The target was ATP phosphoribosyltransferase from Spirochaetota.

Target sequence: MMITIALPKGRLGEEAEDILIKSGILKKKIPQDSRKLIFEIGTDMKILLVRAQDVPTYVEMGTADIGIAGKDVLIEHSSDVFELADMKIGYCKMTVAAKKGVNREELFAKDFLKVGTKYPSIAKKFFSNISTQSEIIKLYGSVELGAVTGMSECIVDIVSTGGTLKENGLDVVEELFESTARLICNRSSYYRELDKIEEIKAAVIKTVTGA

Starting binder sequence: GERAREVRELEEKMERMMRAAQELAQEQRRLNRDNPFLGRDAERRRERSAREDLDFGRSYFATELEKLLAAQ

Predicted structure:
């Protein structure tokens, strides 16, 4: 039976691929080819290379049976998928950041706060929870520029080392939650392919925990 | 006989599937309770989907049993 895996492009996908190889799920790394997005592995597995933010959609819709996605993306999209395992890679923190010297209490007390972000649902929820009126400005990249240029008073974005924030004169004002990549599964696929998916889950867990 | 063994094996598979679905639903509830960023509507949708998944599993098992009993 064919199992389709949605693998994110970029470094997270490379790290996830290494785990899949160590787990015995993949025999070797997928060849890098700028044109090819689908890789058939033997007769029983297919890999879809997709943008990280789209992985939950491919899994929820059933185009892929399983996938690898950061918890940040899963929360933002509220996708209706099963989380099978924490893969213990792709560690980051979701944060509110602003220019150095901005006082947290003054920032959150503003009557109308402009917030630049790639994560509008998370940002909206956070500021609603603390009763701060906000205007969410959706940005698709270079979110730090929103705060640097003054287009927004703060941003909501993930941070791993903090280097990019520091280089652009920004500091973390609030940490919202921590994120790692999760092995996720389509709900219907889980029941139809229970034994195979549980085998994959167990192999991944063994690899990431050293068991 | 052989058919009785096959029926027993299918029943055991159904029991594993139902138990796995219950355990996974419990884990999802724990994960959602600890995540303040999930909306209440998203939680309700997941709960409805979990019930629909159990109904799907029962239907799948019934179909497989019918196939087994009809294979003569």
């Amino acid at each position: 039976m064919m199992i389709t895996i949605a693998l994110p492009k970029g470094r997270l996908g490379e790290e996830a691929e290494d785990i899949l190889i160590k787990s015995g799920i993949l025999k070797k790394k997928i060849p890098q080819d700028s044109r090819k997005l689908i890789f058939e592995i033997g007769t029983d597995m297919k890999i879809l290379l997709v943008r990280a933010q789209d992985v939950p959609t491919y899994v929820e819709m059933g185009t892929a049976d399983i996938g690898i996605a950061g918890k940040d993306v899963l929360i933002e999209h509220s996708s209706d998928v099963f989380e099978l395992a924490d893969m213990k890679i792709g560690y980051c923190k979701m944060t509110v950041a602003a220019k150095k010297g901005v006082n947290r209490e003054e920032l959150f007390a503003k009557d109308f706060l402009k917030v630049g972000t790639k994560y509008p649902s998370i940002a909206k929820k956070f500021f609603s929870n603390i009763s701060t009126q906000s205007e969410i400005i959706k940005l698709y990249g270079s979110v730090e520029l929103g705060a640097v240029t003054g287009m927004s008073e703060c941003i909501v974005d993930i941070v791993s080392t903090g280097g990019t924030l520091k280089e652009n004169g920004l500091d973390v004002v609030e940490e919202l939650f921590e994120s790692t990549a999760r092995l996720i599964c389509n709900r219907s696929s889980y029941y139809r392919e229970l034994d195979k998916i549980e085998e994959i889950k167990a192999a991944v867990i063994k690899t990431v925990t050293g068991a | 006989g052989e058919r009785a063994r096959e029926v027993r094996e299918l029943e055991e598979k159904m029991e594993r599937m139902m138990r796995a679905a219950q355990e996974l639903a419990q884990e999802q509830r724990r994960l959602n309770r600890d995540n303040p960023f999930l909306g209440r509507d998203a939680e309700r949708r997941r709960e409805r989907s979990a019930r629909e998944d159990l109904d799907f599993g029962r239907s799948y098992f019934a179909t497989e049993l019918e196939k087994l009993l009809a294979a003569q």

Every structure and outcome here was predicted by computer, and nothing was measured in a laboratory.

## Design 1: F37I

F37I appeared, in the prediction, to have no effect on binding. In the binder's loop, F37 had rested against the target's I122, K125, F126, L176 and F177, a largely greasy patch suited to an aromatic ring. The variant could not be placed reliably on the target, so contacts could not explain the tie. The starting binder remained the current lead.

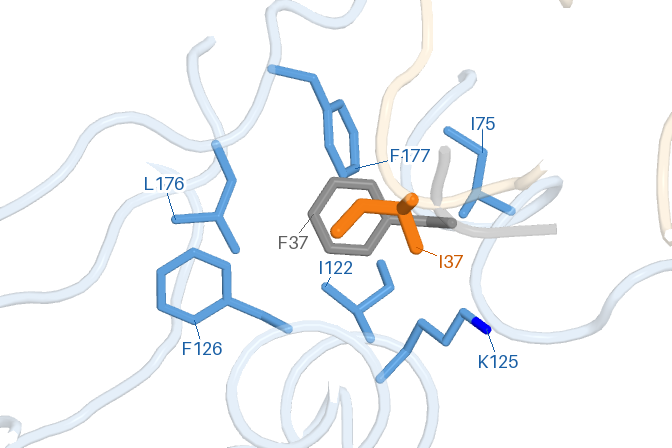
F37I beside target I122, F126 and F177, with the old side chain in gray, the new one in orange and target residues in blue. These views use one predicted model apiece and draw its polar contacts as dashes; only those that persist from model to model count as bonds in the text.

## Design 2: L24F, F37A, S49G

After L24F, F37A and S49G, the binder showed a predicted loss in affinity relative to the current lead. L24, in its first helix, had lain against target F82 and Y190, while S49, in its second, had hydrogen-bonded to target D80 and touched R187. The swaps enlarged L24, removed the loop's ring and stripped away the serine hydroxyl. Any of these could have mattered, and the variant's position on the target was uncertain. None was kept.

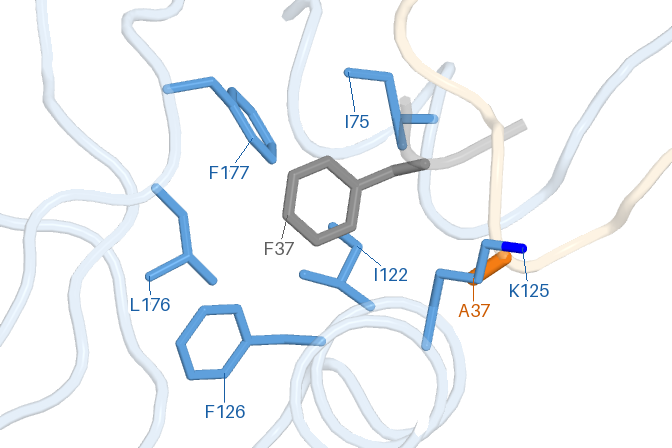
F37A near target I122, F126 and F177, with the variant laid onto the earlier design's pose.

## Design 3: M17V, A20I, S49Y

With M17V, A20I and S49Y in place, the current lead was expected to stay the better binder. On the binder's first helix, M17 had met target Y191 and L194, and A20 had met Y190 and L194. Valine and isoleucine branch close to the backbone and suit helices less well, while tyrosine is far bulkier than serine. With no dependable model of this complex, the cause stayed open, and the swaps were dropped.

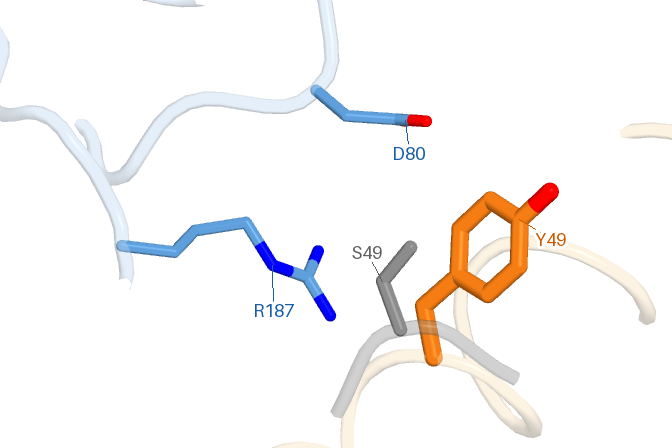
S49Y beside target D80 and R187.

## Design 4: K13R, L38F

The computed outcome of K13R and L38F was a complex about as stable as before. In the binder's first helix, K13 had grazed target D195, and R13 only brushed Y191 and R192. In the loop, L38 had skimmed target S78 and K125, whereas F38 settled against K71 and I75. Binder F56 also reached target S188, but binder R45 lost its hydrogen bond to the backbone of target S78. Gains and losses may have cancelled, and the current lead stood.

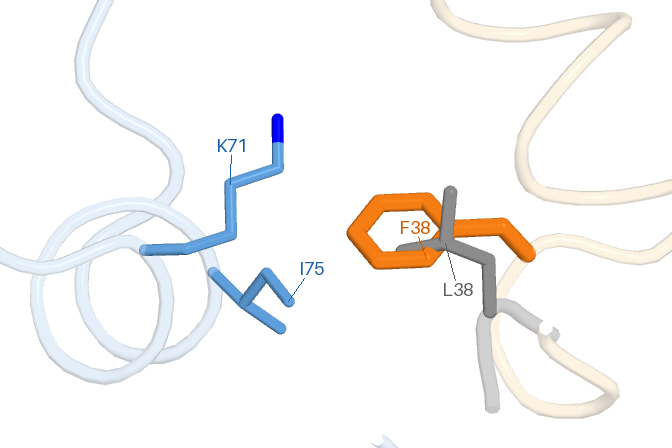
L38F beside target K71 and I75, with the old binder laid onto the new pose.

## Design 5: L31F

The L31F variant's predicted binding far outperformed the current lead. L31, late in the binder's first helix, had hardly reached target E83. F31 lay across the target strand at E83, L84 and A85, and its backbone hydrogen-bonded to target K71. The broad ring probably covered surface that leucine could not.

Nearby, binder E27 gained a salt bridge to target K201, and binder Q28 met target E83 and hydrogen-bonded to its backbone. Binder R45 lost its bonds to target E60 and S78, and binder F37 left target L176. A single swap had thus rearranged contacts well beyond its own position. This design became the current lead.

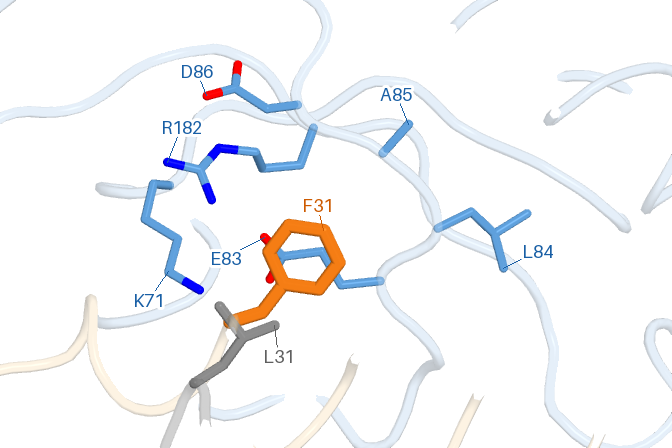
L31F beside target K71, E83, L84 and A85.

## Design 6: F56E

Per the model, F56E probably impaired recognition of the target. F56, in the binder's second helix, had touched target Y191 and R192 at the start, but in the current lead it had no lasting target contact. Neither did E56. The contacts left the loss unexplained, and the swap was set aside.

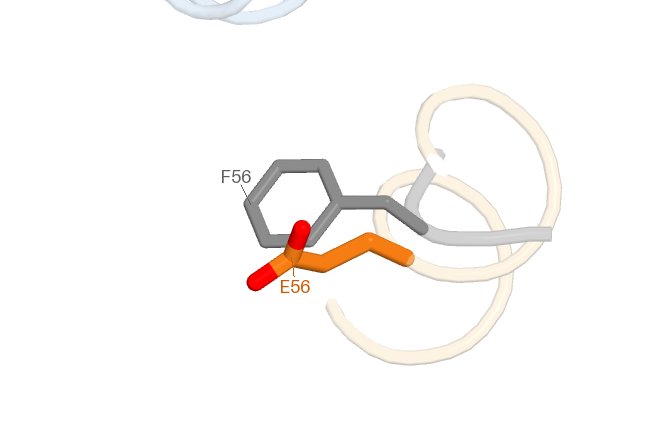
F56E, with no target residue close enough to be drawn.

## Design 7: A20G

A20G appeared to impair binding in the prediction. The methyl group of binder A20 had sat against target Y190 and L194, while glycine only grazed Y190. The binder shifted, gaining contacts with target L194, L84 and K71 but losing the bonds from its E27 to target K201 and from its Q28 to target E83. Glycine both removes packing surface and loosens a helix, and either could have contributed. A20 stayed.

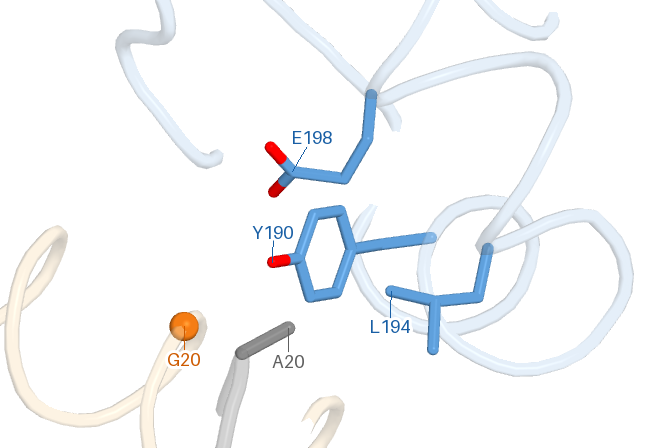
A20G beside target Y190, L194 and E198.

## Design 8: G57A

After G57A, the binder showed lower computed affinity than the current lead. Neither residue at this second-helix position held a stable contact with the target. Elsewhere, new contacts formed with target L176, S79 and D80, but binder F31 lost its hold on target K71 and L84, and binder Q28 no longer pressed against target E83. Alanine usually steadies a helix, so the loss may have come from this indirect disturbance. The current lead was unchanged.

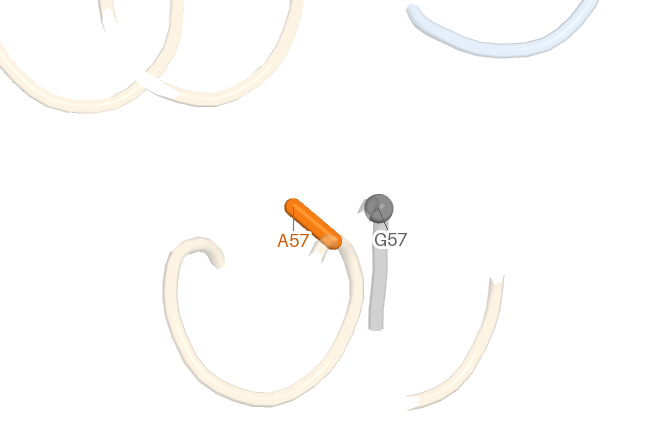
G57A, with no target residue close enough to be drawn.

## Design 9: E23R, F56E, G57A

Once E23R, F56E and G57A were combined, the current lead was predicted to be outperformed. E23, in the binder's first helix, had made no persistent target contact, while R23 formed a salt bridge with target E198. Binder positions 56 and 57 still stayed clear of the target. Since those swaps had each lost alone, the charge reversal opposite E198 was the likeliest source of the gain, although E23R was never tested by itself. All three passed into the new current lead.

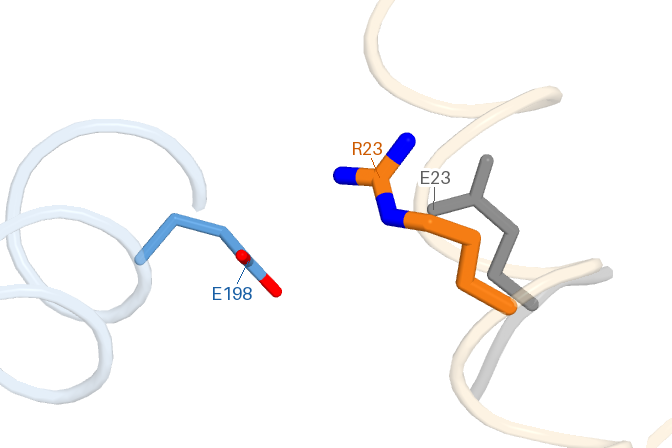
E23R beside target E198.

## Design 10: E6R, F31L, S49R

The modelled outcome of E6R, F31L and S49R was a destabilized complex. Binder position 6 stayed away from the target. L31 kept only target E83, giving up L84, A85 and the hydrogen bond to K71. Binder N32 picked up a bond to K71, but binder D34 lost its salt bridge to target R182. Binder R49 formed a salt bridge with target D80, close to the like charge of R187. Given design 5, losing the ring at position 31 was the most plausible cause. None of the swaps was retained.

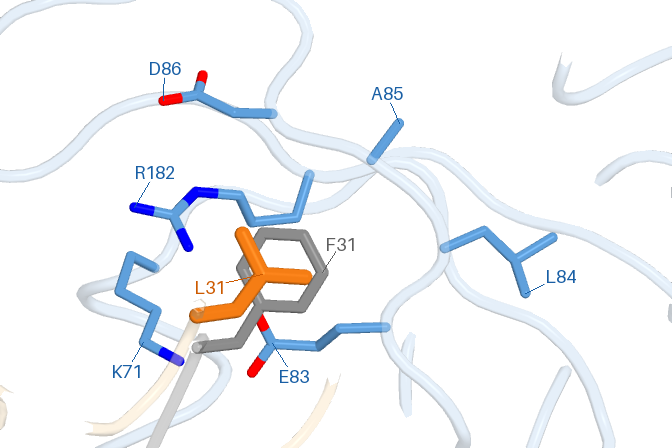
F31L beside target K71, E83, L84, A85 and R182.

## Design 11: F37M

The F37M variant underperformed the current lead in predicted binding. In the binder's loop, methionine kept target K125 and F177 and reached I75, but let go of I122 and F126. The flexible chain may have fitted this patch less well than the ring. Isoleucine had tied on the starting binder, though with an uncertain placement, so a strict need for an aromatic residue was not established. F37 was kept.

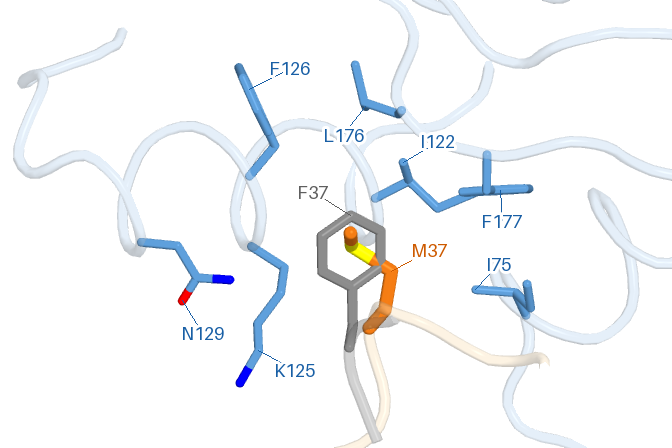
F37M among target I75, I122, K125, F126 and F177.

## Design 12: S49R

Per the model, S49R probably enhanced recognition of the target by a large margin. Binder S49 had hydrogen-bonded to target R187. R49 instead lay along R187 and formed a salt bridge with target D80, an attraction that apparently outweighed the nearby positive charge. More of the binder's second helix also engaged, with A50 meeting target F82, D53 meeting R187 and A57 meeting Y191.

This design became the current lead. It also suggested that the other swaps in design 10 had masked a useful one.

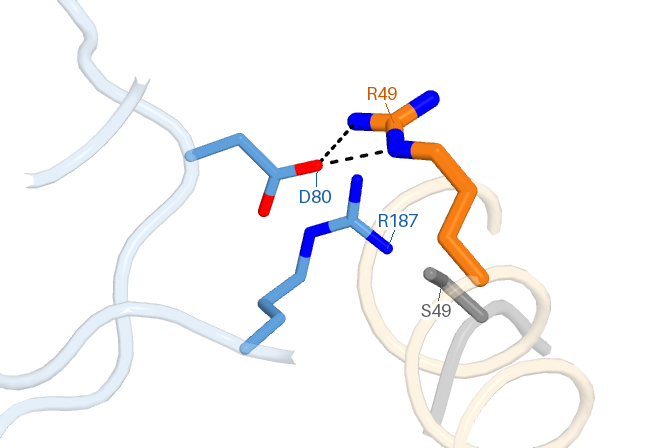
S49R beside target D80 and R187.

## Design 13: A21F, A50L

A21F and A50L together appeared to improve modelled binding. In the binder's first helix, A21 had touched only target Y191, whereas F21 met both Y190 and Y191. In the second helix, L50 kept the contact with target F82 using a larger side chain. Binder A20, D53 and E56 gained contacts with target Y190, F82 and Y191 respectively, while binder M17 and D53 left Y191 and D53 lay less closely against target R187. Fuller coverage of the target's rings probably helped, but neither swap could be credited alone. Both joined the current lead.

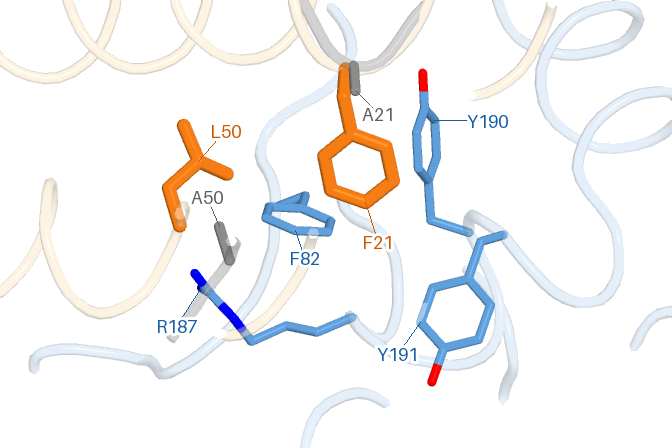
A21F and A50L among target F82, R187, Y190 and Y191.

## Design 14: N35T, D53Y, Y60V

After N35T, D53Y and Y60V, the binder showed a large predicted loss in affinity. In the loop, position 35 moved from target I75 to F177. In the second helix, Y53 hydrogen-bonded to target D80 and touched F82, R187 and Y191, but gave up the salt bridge from D53 to R187. V60 lost the contacts that Y60 had made with target Y191 and R192. The bonds from binder F31 to target K71 and from binder D34 to target R182 also disappeared. The new contacts apparently could not repay these losses, though no single swap could be blamed. All were discarded.

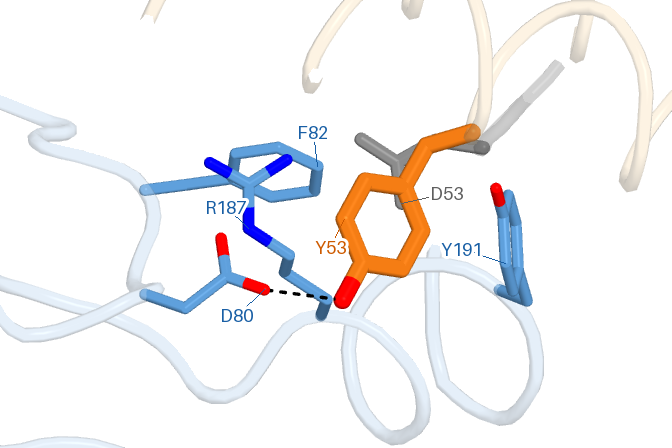
D53Y among target D80, F82, R187 and Y191.

## Design 15: F61Y

With F61Y, the current lead was expected to be matched as a binder. F61, in the binder's second helix, had only brushed target Y191, while Y61 hydrogen-bonded to its backbone. A bond at an exposed edge competes with water, which may explain why it added nothing evident. The swap was not carried forward.

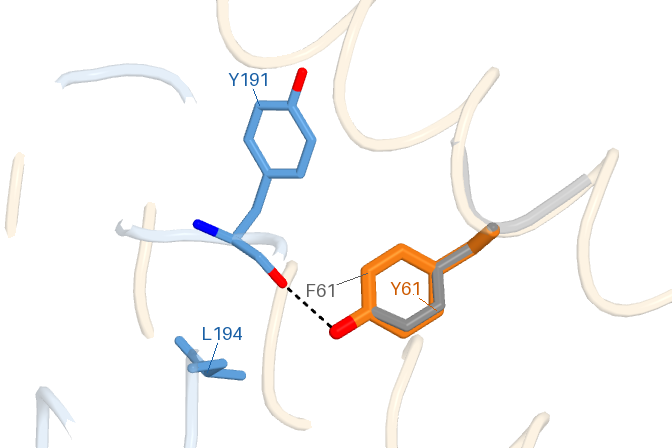
F61Y beside target Y191 and L194.

## What the predictions favored

The best binder overall was design 13, carrying A21F, E23R, L31F, S49R, A50L, F56E and G57A. Its interface was modelled with confidence, and its predicted binding far exceeded that of the start.

Final binder sequence: GERAREVRELEEKMERMMRAFQRLAQEQRRFNRDNPFLGRDAERRRERRLREDLDEARSYFATELEKLLAAQ

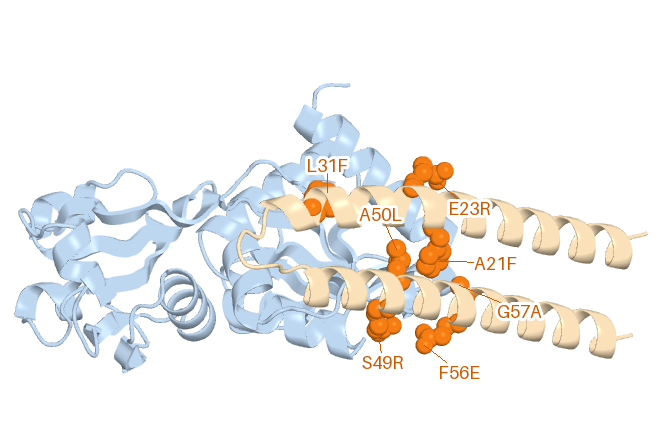
The whole final complex, with the target in pale blue, the binder in pale orange and side chains that differ from the start as orange spheres.

The predictions most clearly favored phenylalanine at binder position 31, over the target strand from E83 to A85, and arginine at 49, facing target D80. Each gave a large computed gain alone. Around them, the favored design covered target F82, Y190 and Y191 with the binder's A20, F21, L24, L50 and Y60, and set binder F37 against target I122, F126 and F177. Complementary charges completed the interface: binder R16, R23, E27, D34 and D53 paired with target D195, E198, K201, R182 and R187, respectively.

The predictions disfavored leucine in place of F31, glycine at binder position 20 and methionine at 37. F56E and G57A were unfavorable singly and were carried only together with E23R. The combination to avoid most was the one that changed N35 while removing both the charge of D53 and the ring of Y60.